The target was a DUF1311 domain-containing protein from Rhodobacterales.

Target sequence: MTIRTATCAALLLCGLTAPQAQAASADLSLDALIDCARGPASSGVMCISEALEPCDAVVPETPAVAALCYQEARQSFEADFPAALDAVEAKEGEATGAEARIVVRYEVLTRALLCDRDTELLALKGGTEGEITRQKARCMTLVTGDTWLRLRLTTAPRPKP

Starting minibinder: MADDVFEFFRKNRGREFTFEEISSIFQQMAKELKKGALSDEQEKIFLEVFRIYSKKHLEKILA

Computed backbone of the complex, before any changes:
């Protein structure tokens, strides 16, 4: 039994392994995020933030668990980017598709600099390595997800009157 | 000796890793994290690897 096991078993017998401090997972539904963004109080960032609640709920003592949770959510958005860009090309033509690829690339790059700014500000205020890494991971997930969502909204079927 | 990805990274700290190499290291560390809590030392190493991976991942996706 390790010290991590004893810490987790405070509610039961000493030495029992509790499954609490395990990796968290945001259970993303990309379709649900699109539907949320179309709702009456539509805000893509708020919709994504709500979906990240399982990652947000990770205790401060395990920032690696939180960082991985955010990264996996980010990977879900990134896995869909090719299809989202292909949909723009299919709907709007080759030239518009090429423009979208450039716009998306620079949008993510420029907004990533804001994430770097925020991590520098947190470091200035005495943030720990874990806090900084966790905050950066969340910020990049929001940037990636918001960019993905805005792209999908341009090609999602619009309700007909 | 254990096939410990954390020890491997510690021994090779300072080496410039390709995206493929750091991805493999990160994936192995993520697998270990999902098995159970990391020690304080392992967590520091994980966070270091995460920063390297995250930077190269962004460069790879956007390039």
């Amino acid at each position: 039994m390790t010290i991590r096991t004893a810490t987790c078993a405070a509610l039961l017998l000493c030495g029992l392994t509790a499954p609490q401090a395990q990796a968290a997972s945001a259970d993303l539904s990309l379709d649900a995020l699109i539907d949320c963004a179309r709702g009456p109080a539509s805000s893509g960032v708020m919709c994504i933030s709500e979906a990240l609640e399982p990652c947000d709920a990770v205790v401060p003592e395990t920032p690696a668990v939180a960082a991985l949770c955010y990264q996996e959510a980010r990977q879900s958005f990134e896995a869909d980017f090719p299809a989202a860009l292909d949909a723009v090309e299919a709907k709007e033509g080759e030239a518009t598709g090429a423009e979208a690829r450039i716009v998306v690339r620079y949008e993510v790059l420029t907004r990533a600099l804001l994430c770097d700014r925020d991590t520098e500000l947190l470091a200035l205020k005495g943030g720990t390595e874990g806090e900084i890494t966790r905050q950066k991971a969340r910020c990049m997930t929001l940037v990636t997800g918001d960019t993905w969502l805005r792209l999908r909204l341009t090609t999602a079927p619009r309700p007909k009157p | 000796m254990a096939d410990d990805v954390f020890e491997f990274f510690r021994k090779n700290r300072g080496r410039e890793f390709t995206f493929e190499e750091i991805s493999s290291i990160f994936q192995q560390m993520a697998k270990e994290l999902k098995k159970g809590a990391l020690s304080d030392e392992q967590e520091k190493i994980f966070l270091e690897v995460f920063r390297i991976y995250s930077k190269k991942h962004l460069e790879k996706i956007l390039a």

Nothing here was measured, and every structure and effect on binding was a computational prediction.

## Position 46

The Phe46→Leu variant was predicted to bind far worse than the starting design. Phe46, in the binder's third helix, had rested against the target's Ala64, and with leucine the model could not place the binder reliably. The aromatic ring may have supplied bulk needed beside that small residue, or supported the binder's own fold. The starting design remained the current lead.

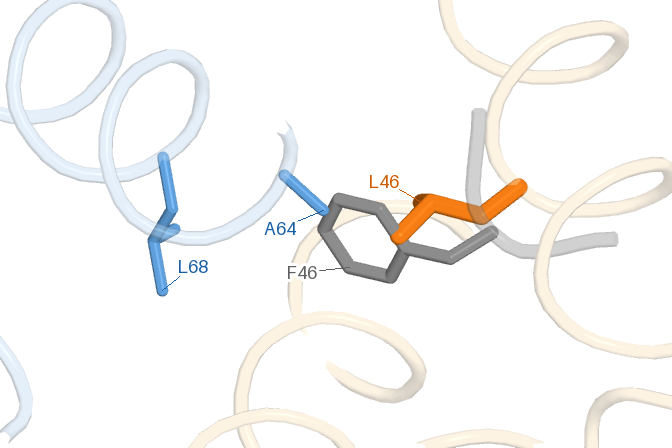
Phe46→Leu near the target's Ala64 and Leu68, with the old side chain gray, the new one orange and target residues blue. Here and below, any dashes link polar atoms that lie close in one sampled model; the text goes by what most predictions agree on, which may be fewer bonds.

## Positions 37 and 53

Following Ala37→Glu and Tyr53→Phe, predicted affinity held about level with the current lead. The new glutamate, in a binder loop, only grazed the target's Gln20. In helix 3, phenylalanine kept tyrosine's packing against the target's Gln71 but, lacking a hydroxyl, lost the hydrogen bond to Gln75. That bond seemed dispensable here. Neither mutation was kept.

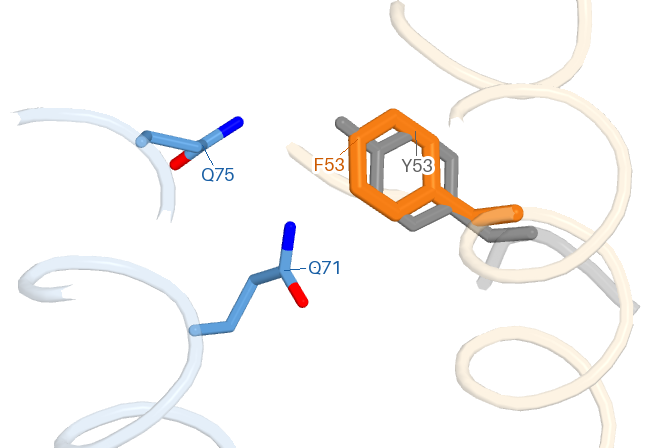
Tyr53→Phe with the target's Gln71 and Gln75.

## Positions 57 and 61

In the model, His57→Arg and Ile61→Val left the binder better at binding. Histidine had hydrogen-bonded to the target's Glu78, whereas arginine formed a salt bridge with it and also lay against Gln75. One turn along helix 3, the shorter valine gave up isoleucine's contact with Glu78. Pairing a dependable positive charge with that acid was the likelier source of the gain, though neither mutation was tested alone. Both entered the current lead.

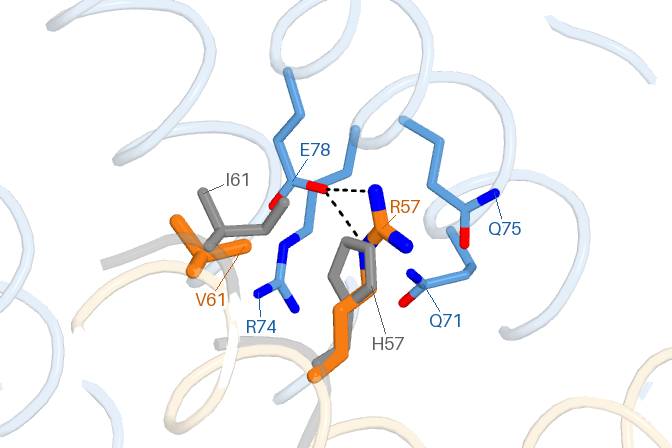
His57→Arg and Ile61→Val with the target's Gln71, Arg74, Gln75 and Glu78.

## Position 51

With Arg51→Leu applied, predicted binding was reduced. This helix 3 arginine had made a salt bridge to the target's Glu129 and a hydrogen bond to Thr133. Leucine could only lean on Thr133, while the binder's Leu47 picked up contact with Glu129. Nonpolar packing apparently made a poor substitute on this charged patch, and arginine stayed.

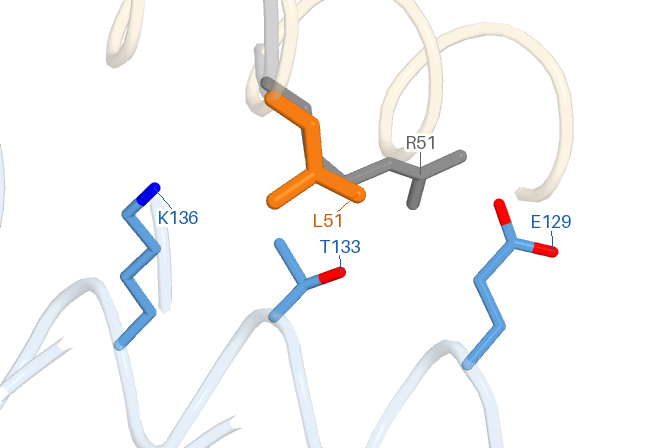
Arg51→Leu with the target's Glu129, Thr133 and Lys136.

## Position 26

Next came Phe26→Leu, which sharply worsened modelled binding. Phenylalanine had reached from helix 2 to the target's Leu68, but leucine found no lasting contact. Helix 3 suffered too, as binder residues Ser54, Arg57 and Leu58 lost contacts with the target's Arg74, Gln75 and Met140, respectively. The ring may therefore have helped seat both helices. The mutation was discarded.

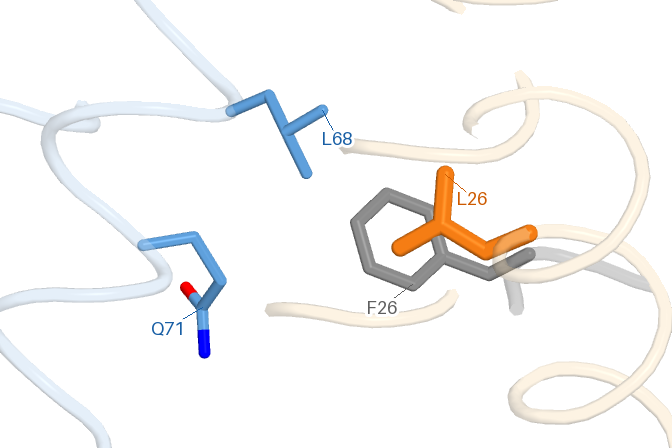
Phe26→Leu with the target's Leu68 and Gln71.

## Position 47

The verdict on Leu47→Tyr was a predicted improvement. Leucine, in helix 3, had touched the target's Pro63, Ala64 and Thr133. Tyrosine let go of Pro63 but added Glu129 and Gly130, and hydrogen-bonded to the backbone of Ala64. A broad ring with a polar tip plausibly suited this span between two target helices.

Elsewhere, the binder's Glu43 lost its own bond to that backbone, while Tyr53, Ser54 and Val61 gained contacts with the target's Gln75, Gln71 and Phe81, respectively. Tyr47 joined the current lead.

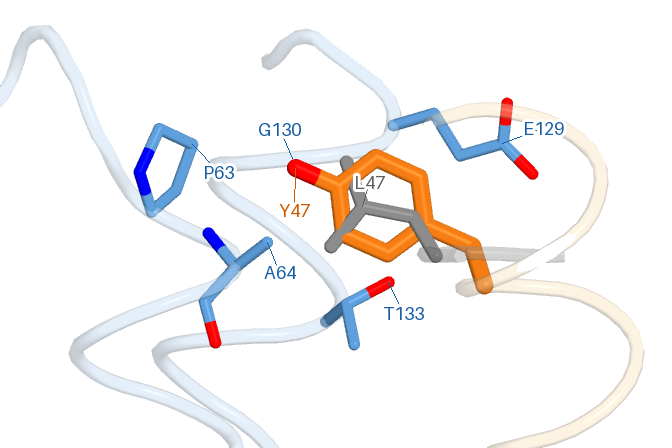
Leu47→Tyr with the target's Pro63, Ala64, Glu129, Gly130 and Thr133.

## Positions 24, 37 and 58

After Ser24→Pro, Ala37→Pro and Leu58→Gln, computed affinity fell steeply. The binder adopted a different pose, with none of the new residues in steady contact. Previously, Ala37 had brushed the target's Gln22 and Leu58 had skimmed Arg74, Glu78, Val108 and Met140. Losing such light contacts hardly explained the drop. Proline at position 24 may have disturbed helix 2, since it cannot donate a backbone hydrogen bond. All three were dropped.

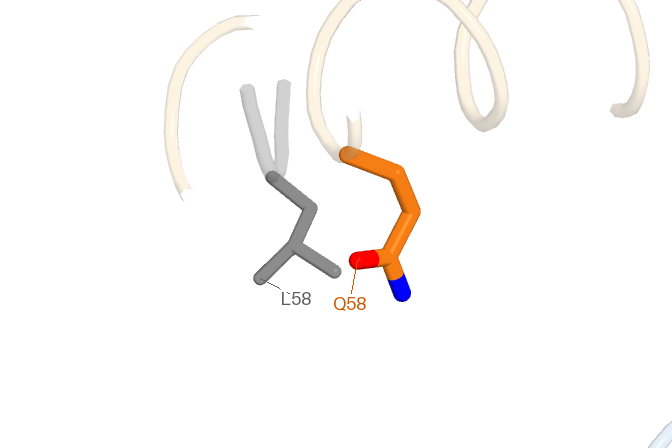
Leu58→Gln, with the old binder laid onto the new pose and no target residue near enough to draw.

## Positions 34, 43 and 53

Together, Lys34→Leu, Glu43→Leu and Tyr53→Glu appeared to make a weaker binder in the model. Leu34, in helix 2, touched the target's Leu68 and Ala23 but could not reproduce lysine's salt bridge to Glu72. Glu53 hydrogen-bonded to the target's Gln71, giving up tyrosine's packing there and its contacts with Gln75. Position 43 stayed marginal. The lost charge pair or the lost ring could have been responsible, and the current lead stood.

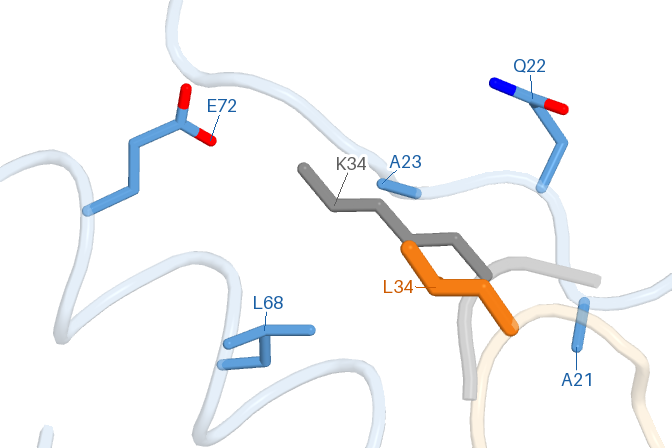
Lys34→Leu with the target's Ala23, Leu68 and Glu72.

## Positions 43 and 50

With Glu43→Asp and Phe50→Trp in place, binding was predicted to be maintained. In helix 3, tryptophan traded phenylalanine's contact with the target's Ala67 for Lys136, kept Gln71, Thr133 and Ala137, and added a hydrogen bond to Gln71. Asp43 remained peripheral, while the binder's Tyr47 and Ser54 lost their bonds to the target's Ala64 and Gln71. Gains and losses perhaps cancelled, and neither mutation was adopted.

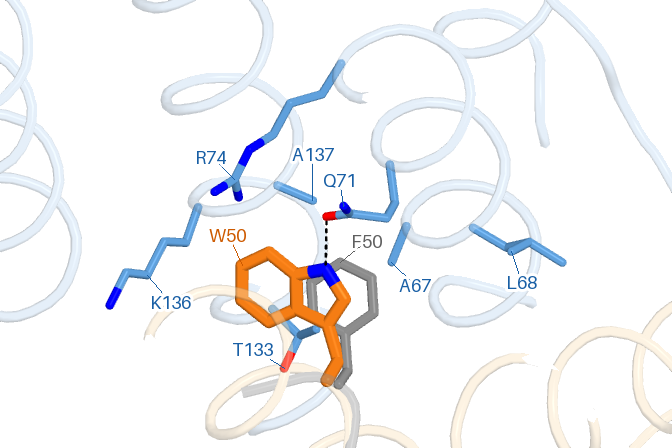
Phe50→Trp among the target's Ala67, Gln71, Thr133, Lys136 and Ala137.

## Position 31

Then came Lys31→Ala, which left predicted binding essentially alone. Neither side chain engaged the target from this helix 2 position. The binder's Ser54 lost its bond to the target's Gln71, and Val61 parted from Phe81, suggesting that neither contact mattered much. Lysine was retained.

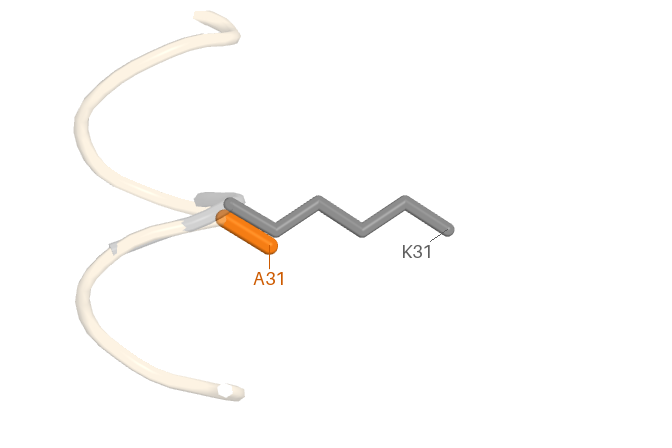
Lys31→Ala, with no target residue close enough to be drawn.

## Positions 33 and 47

The variant carrying Leu33→Ile and Tyr47→Asn was judged highly detrimental to predicted binding. Isoleucine, in helix 2, preserved leucine's contacts with the target's Ala64, Val65 and Leu68. Asparagine hydrogen-bonded to the target's Thr133 and touched Glu129, but no longer reached Gly130 or Ala64. Losing tyrosine's span was the more plausible cause, although isoleucine could have contributed. The current lead was unchanged.

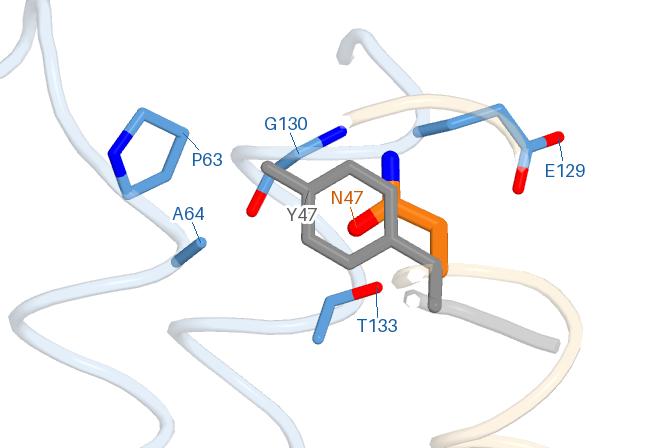
Tyr47→Asn with the target's Ala64, Glu129, Gly130 and Thr133.

## Positions 37, 44 and 58

Following Ala37→Thr, Lys44→Thr and Leu58→Ile, predicted affinity decreased. Thr37 lost a faint contact with the target's Gln22, Thr44 grazed Glu129 as lysine had, and Ile58 settled against Met140. These contacts offered no clear explanation. Threonine and isoleucine branch close to the backbone and suit helices less well than lysine and leucine, which might have strained helix 3. None was carried forward.

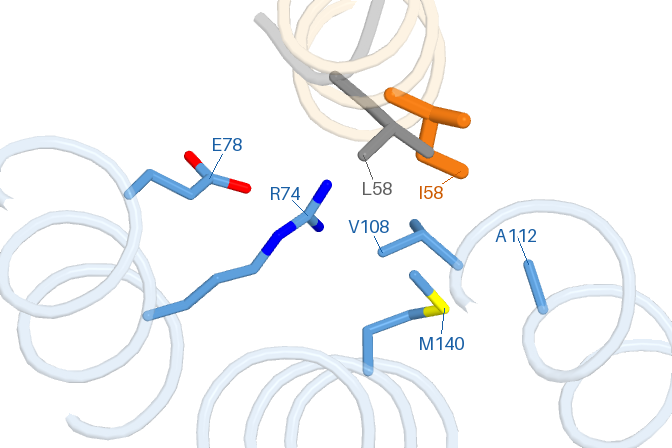
Leu58→Ile with the target's Arg74, Glu78, Val108 and Met140.

## Positions 26, 51 and 58

In the model, Phe26→Gln, Arg51→Ala and Leu58→Val left the binder worse at binding. Glutamine merely brushed the target's Leu68, where phenylalanine had rested on both Leu68 and Gln71. Alanine forfeited the salt bridge to the target's Glu129, and Val58 made only glancing contacts. The decline fitted the earlier single mutations at 26 and 51, but blame could not be apportioned. The variant was set aside.

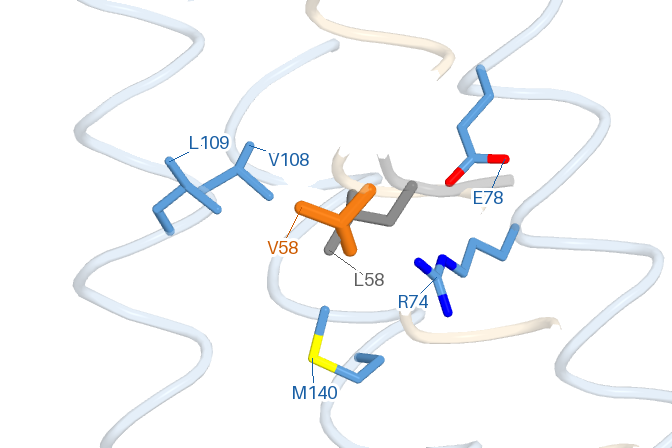
Leu58→Val with the target's Arg74, Val108, Leu109 and Met140.

## Positions 26, 30 and 51

With Phe26→Tyr, Ala30→Val and Arg51→Ile applied, modelled binding was reduced. Tyrosine kept an aromatic ring yet sat only loosely against the target's Leu68 and Gln71, while valine touched Leu68 as alanine had. Isoleucine exchanged the salt bridge to the target's Glu129 for slight contact with Lys136. That missing charge pair might have been enough, so tyrosine's own effect remained uncertain. The current lead stayed.

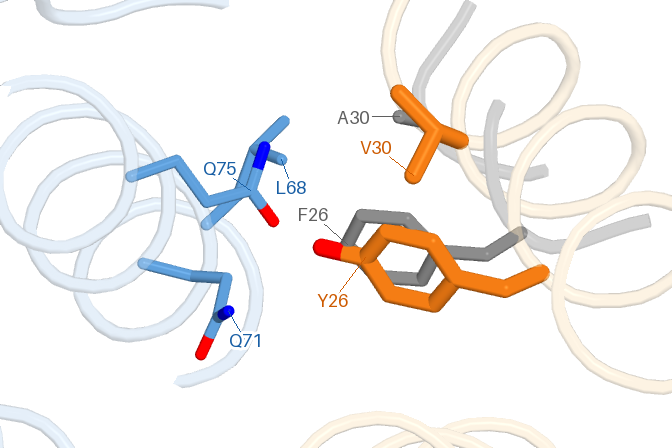
Phe26→Tyr and Ala30→Val with the target's Leu68, Gln71 and Gln75.

## Positions 27, 33 and 36

The combination of Gln27→Thr, Leu33→Gln and Gly36→Tyr greatly worsened predicted binding. Leu33 had nestled against the target's Ala64, Val65 and Leu68, and polar glutamine only skimmed this greasy patch, a likely cause of the loss. Positions 27 and 36 shed faint contacts with the target's Gln75 and Gln22, and replacing the flexible glycine may also have strained the binder's loop. Nothing was kept.

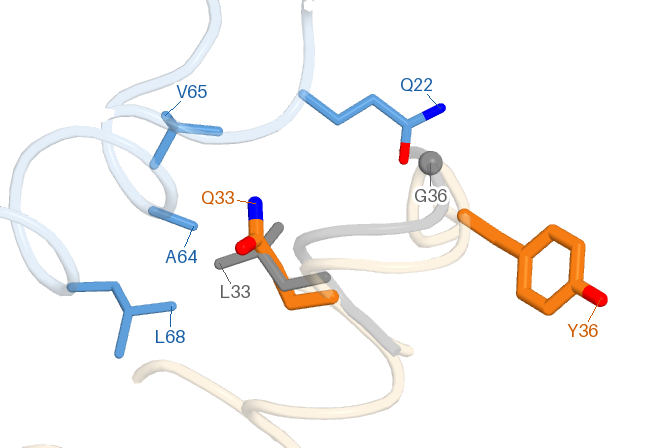
Leu33→Gln and Gly36→Tyr with the target's Gln22, Ala64, Val65 and Leu68.

## Positions 30 and 62

For Ala30→Gly with Leu62→Ser, the predicted verdict was strongly unfavorable. Without alanine's methyl group, position 30 scarcely reached the target's Leu68. At the end of helix 3, leucine had covered the target's Arg105, Val108 and Leu109, whereas serine held only Leu109. The binder's Leu58 gained contacts with the target's Leu109 and Ala112, evidently without compensating. Both mutations removed nonpolar surface, and glycine may also have loosened helix 2. Both were discarded.

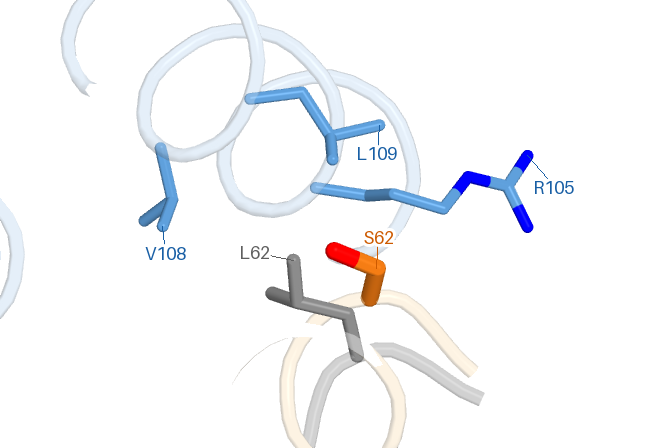
Leu62→Ser with the target's Arg105, Val108 and Leu109.

## Positions 50, 51 and 58

After Phe50→Leu, Arg51→Glu and Leu58→Met, predicted affinity increased. Leu50 retained only the target's Gln71 among phenylalanine's partners. The charge reversal at 51 replaced a salt bridge to the target's Glu129 with one to Lys136, and flexible Met58 lay against Val108, which leucine had just brushed.

Unlike the uncharged replacements at 51, glutamate still had an oppositely charged partner, which may explain why arginine could be spared. No mutation could claim the gain alone, and all three entered the current lead.

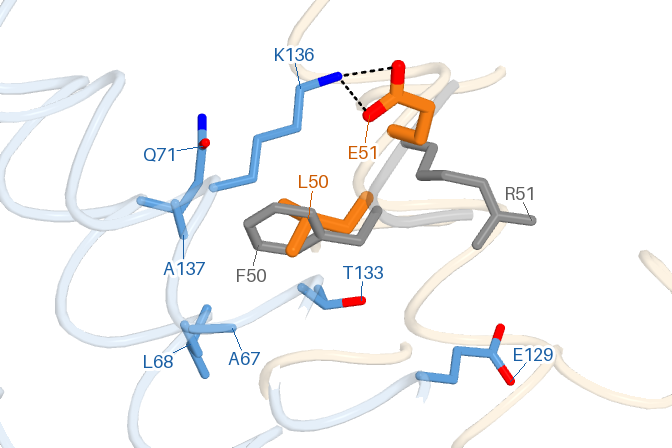
Phe50→Leu and Arg51→Glu with the target's Gln71, Glu129, Thr133 and Lys136.

## Position 44

In the model, Lys44→Leu left the binder about equally good at binding. In the current lead, this helix 3 lysine had formed a salt bridge with the target's Glu129, and leucine simply rested against the same residue. The packing may have offset the lost charge pair, or the bridge may have contributed little. Lysine stayed.

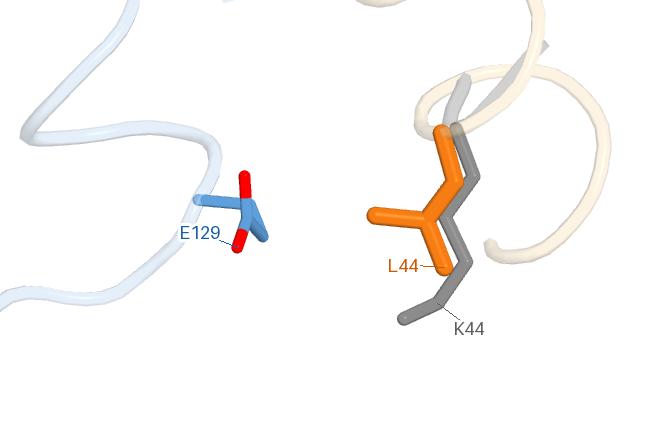
Lys44→Leu beside the target's Glu129.

## Positions 34, 50 and 58

With Lys34→Thr, Leu50→Thr and Met58→Lys applied, predicted binding dropped drastically. No trustworthy pose emerged, so the new contacts were unknown. The original residues had supplied a salt bridge to the target's Glu72 and packing against Leu68, Gln71 and Val108. Shortening two side chains while putting a charge beside nonpolar Val108 probably removed too much support at once. The variant was discarded.

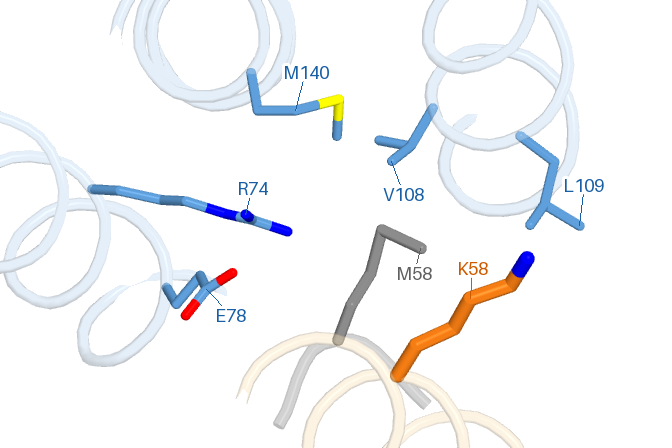
Met58→Lys, with the variant laid onto the earlier design's pose, near the target's Arg74, Glu78, Val108, Leu109 and Met140.

## What the predictions favored

The best design carried Leu47→Tyr, Phe50→Leu, Arg51→Glu, His57→Arg, Leu58→Met and Ile61→Val, all in helix 3. It was predicted to bind far better than the start, with a confidently modelled interface.

Final sequence: MADDVFEFFRKNRGREFTFEEISSIFQQMAKELKKGALSDEQEKIFYEVLEIYSKKRMEKVLA

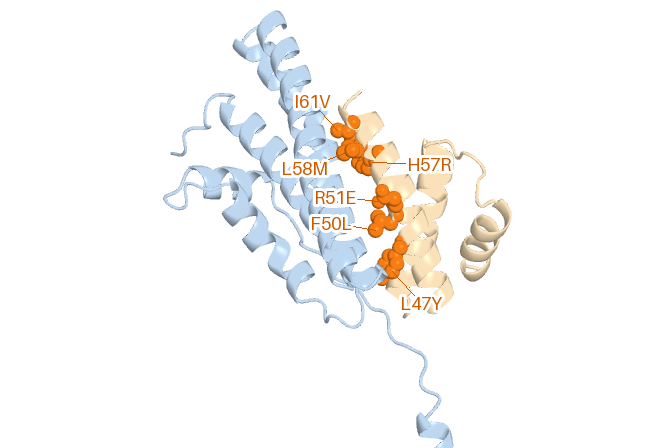
The final complex, with the target pale blue, the binder pale orange and the side chains that differ from the start as orange spheres.

The predictions favored nonpolar cover for the target's Ala64, Val65 and Leu68, provided by the binder's Phe26, Ala30, Leu33 and Phe46. Leucine was a poor substitute for either phenylalanine. Beside that patch, Tyr47 offered a ring and hydroxyl able to span from the target's Ala64 backbone to Thr133. At the far end, the favored design set hydrophobic Met58 and Leu62 against the target's Val108 and its neighbors, though their roles were never isolated.

Between these patches, the model preferred matched charges: the binder's Arg57 with the target's Glu78, Glu51 with Lys136, and, less certainly, Lys34 with Glu72. Binder positions 31 and 44 tolerated substitution, as apparently did 43 and 50, and the hydroxyl at 53 seemed optional.

The changes to avoid, on these predictions, were removing the rings at 26, 46 or 47 and leaving position 51 uncharged. With less certainty, because they came in combinations, the results also argued against polar residues at 33, 58 or 62, and against proline or glycine within helix 2.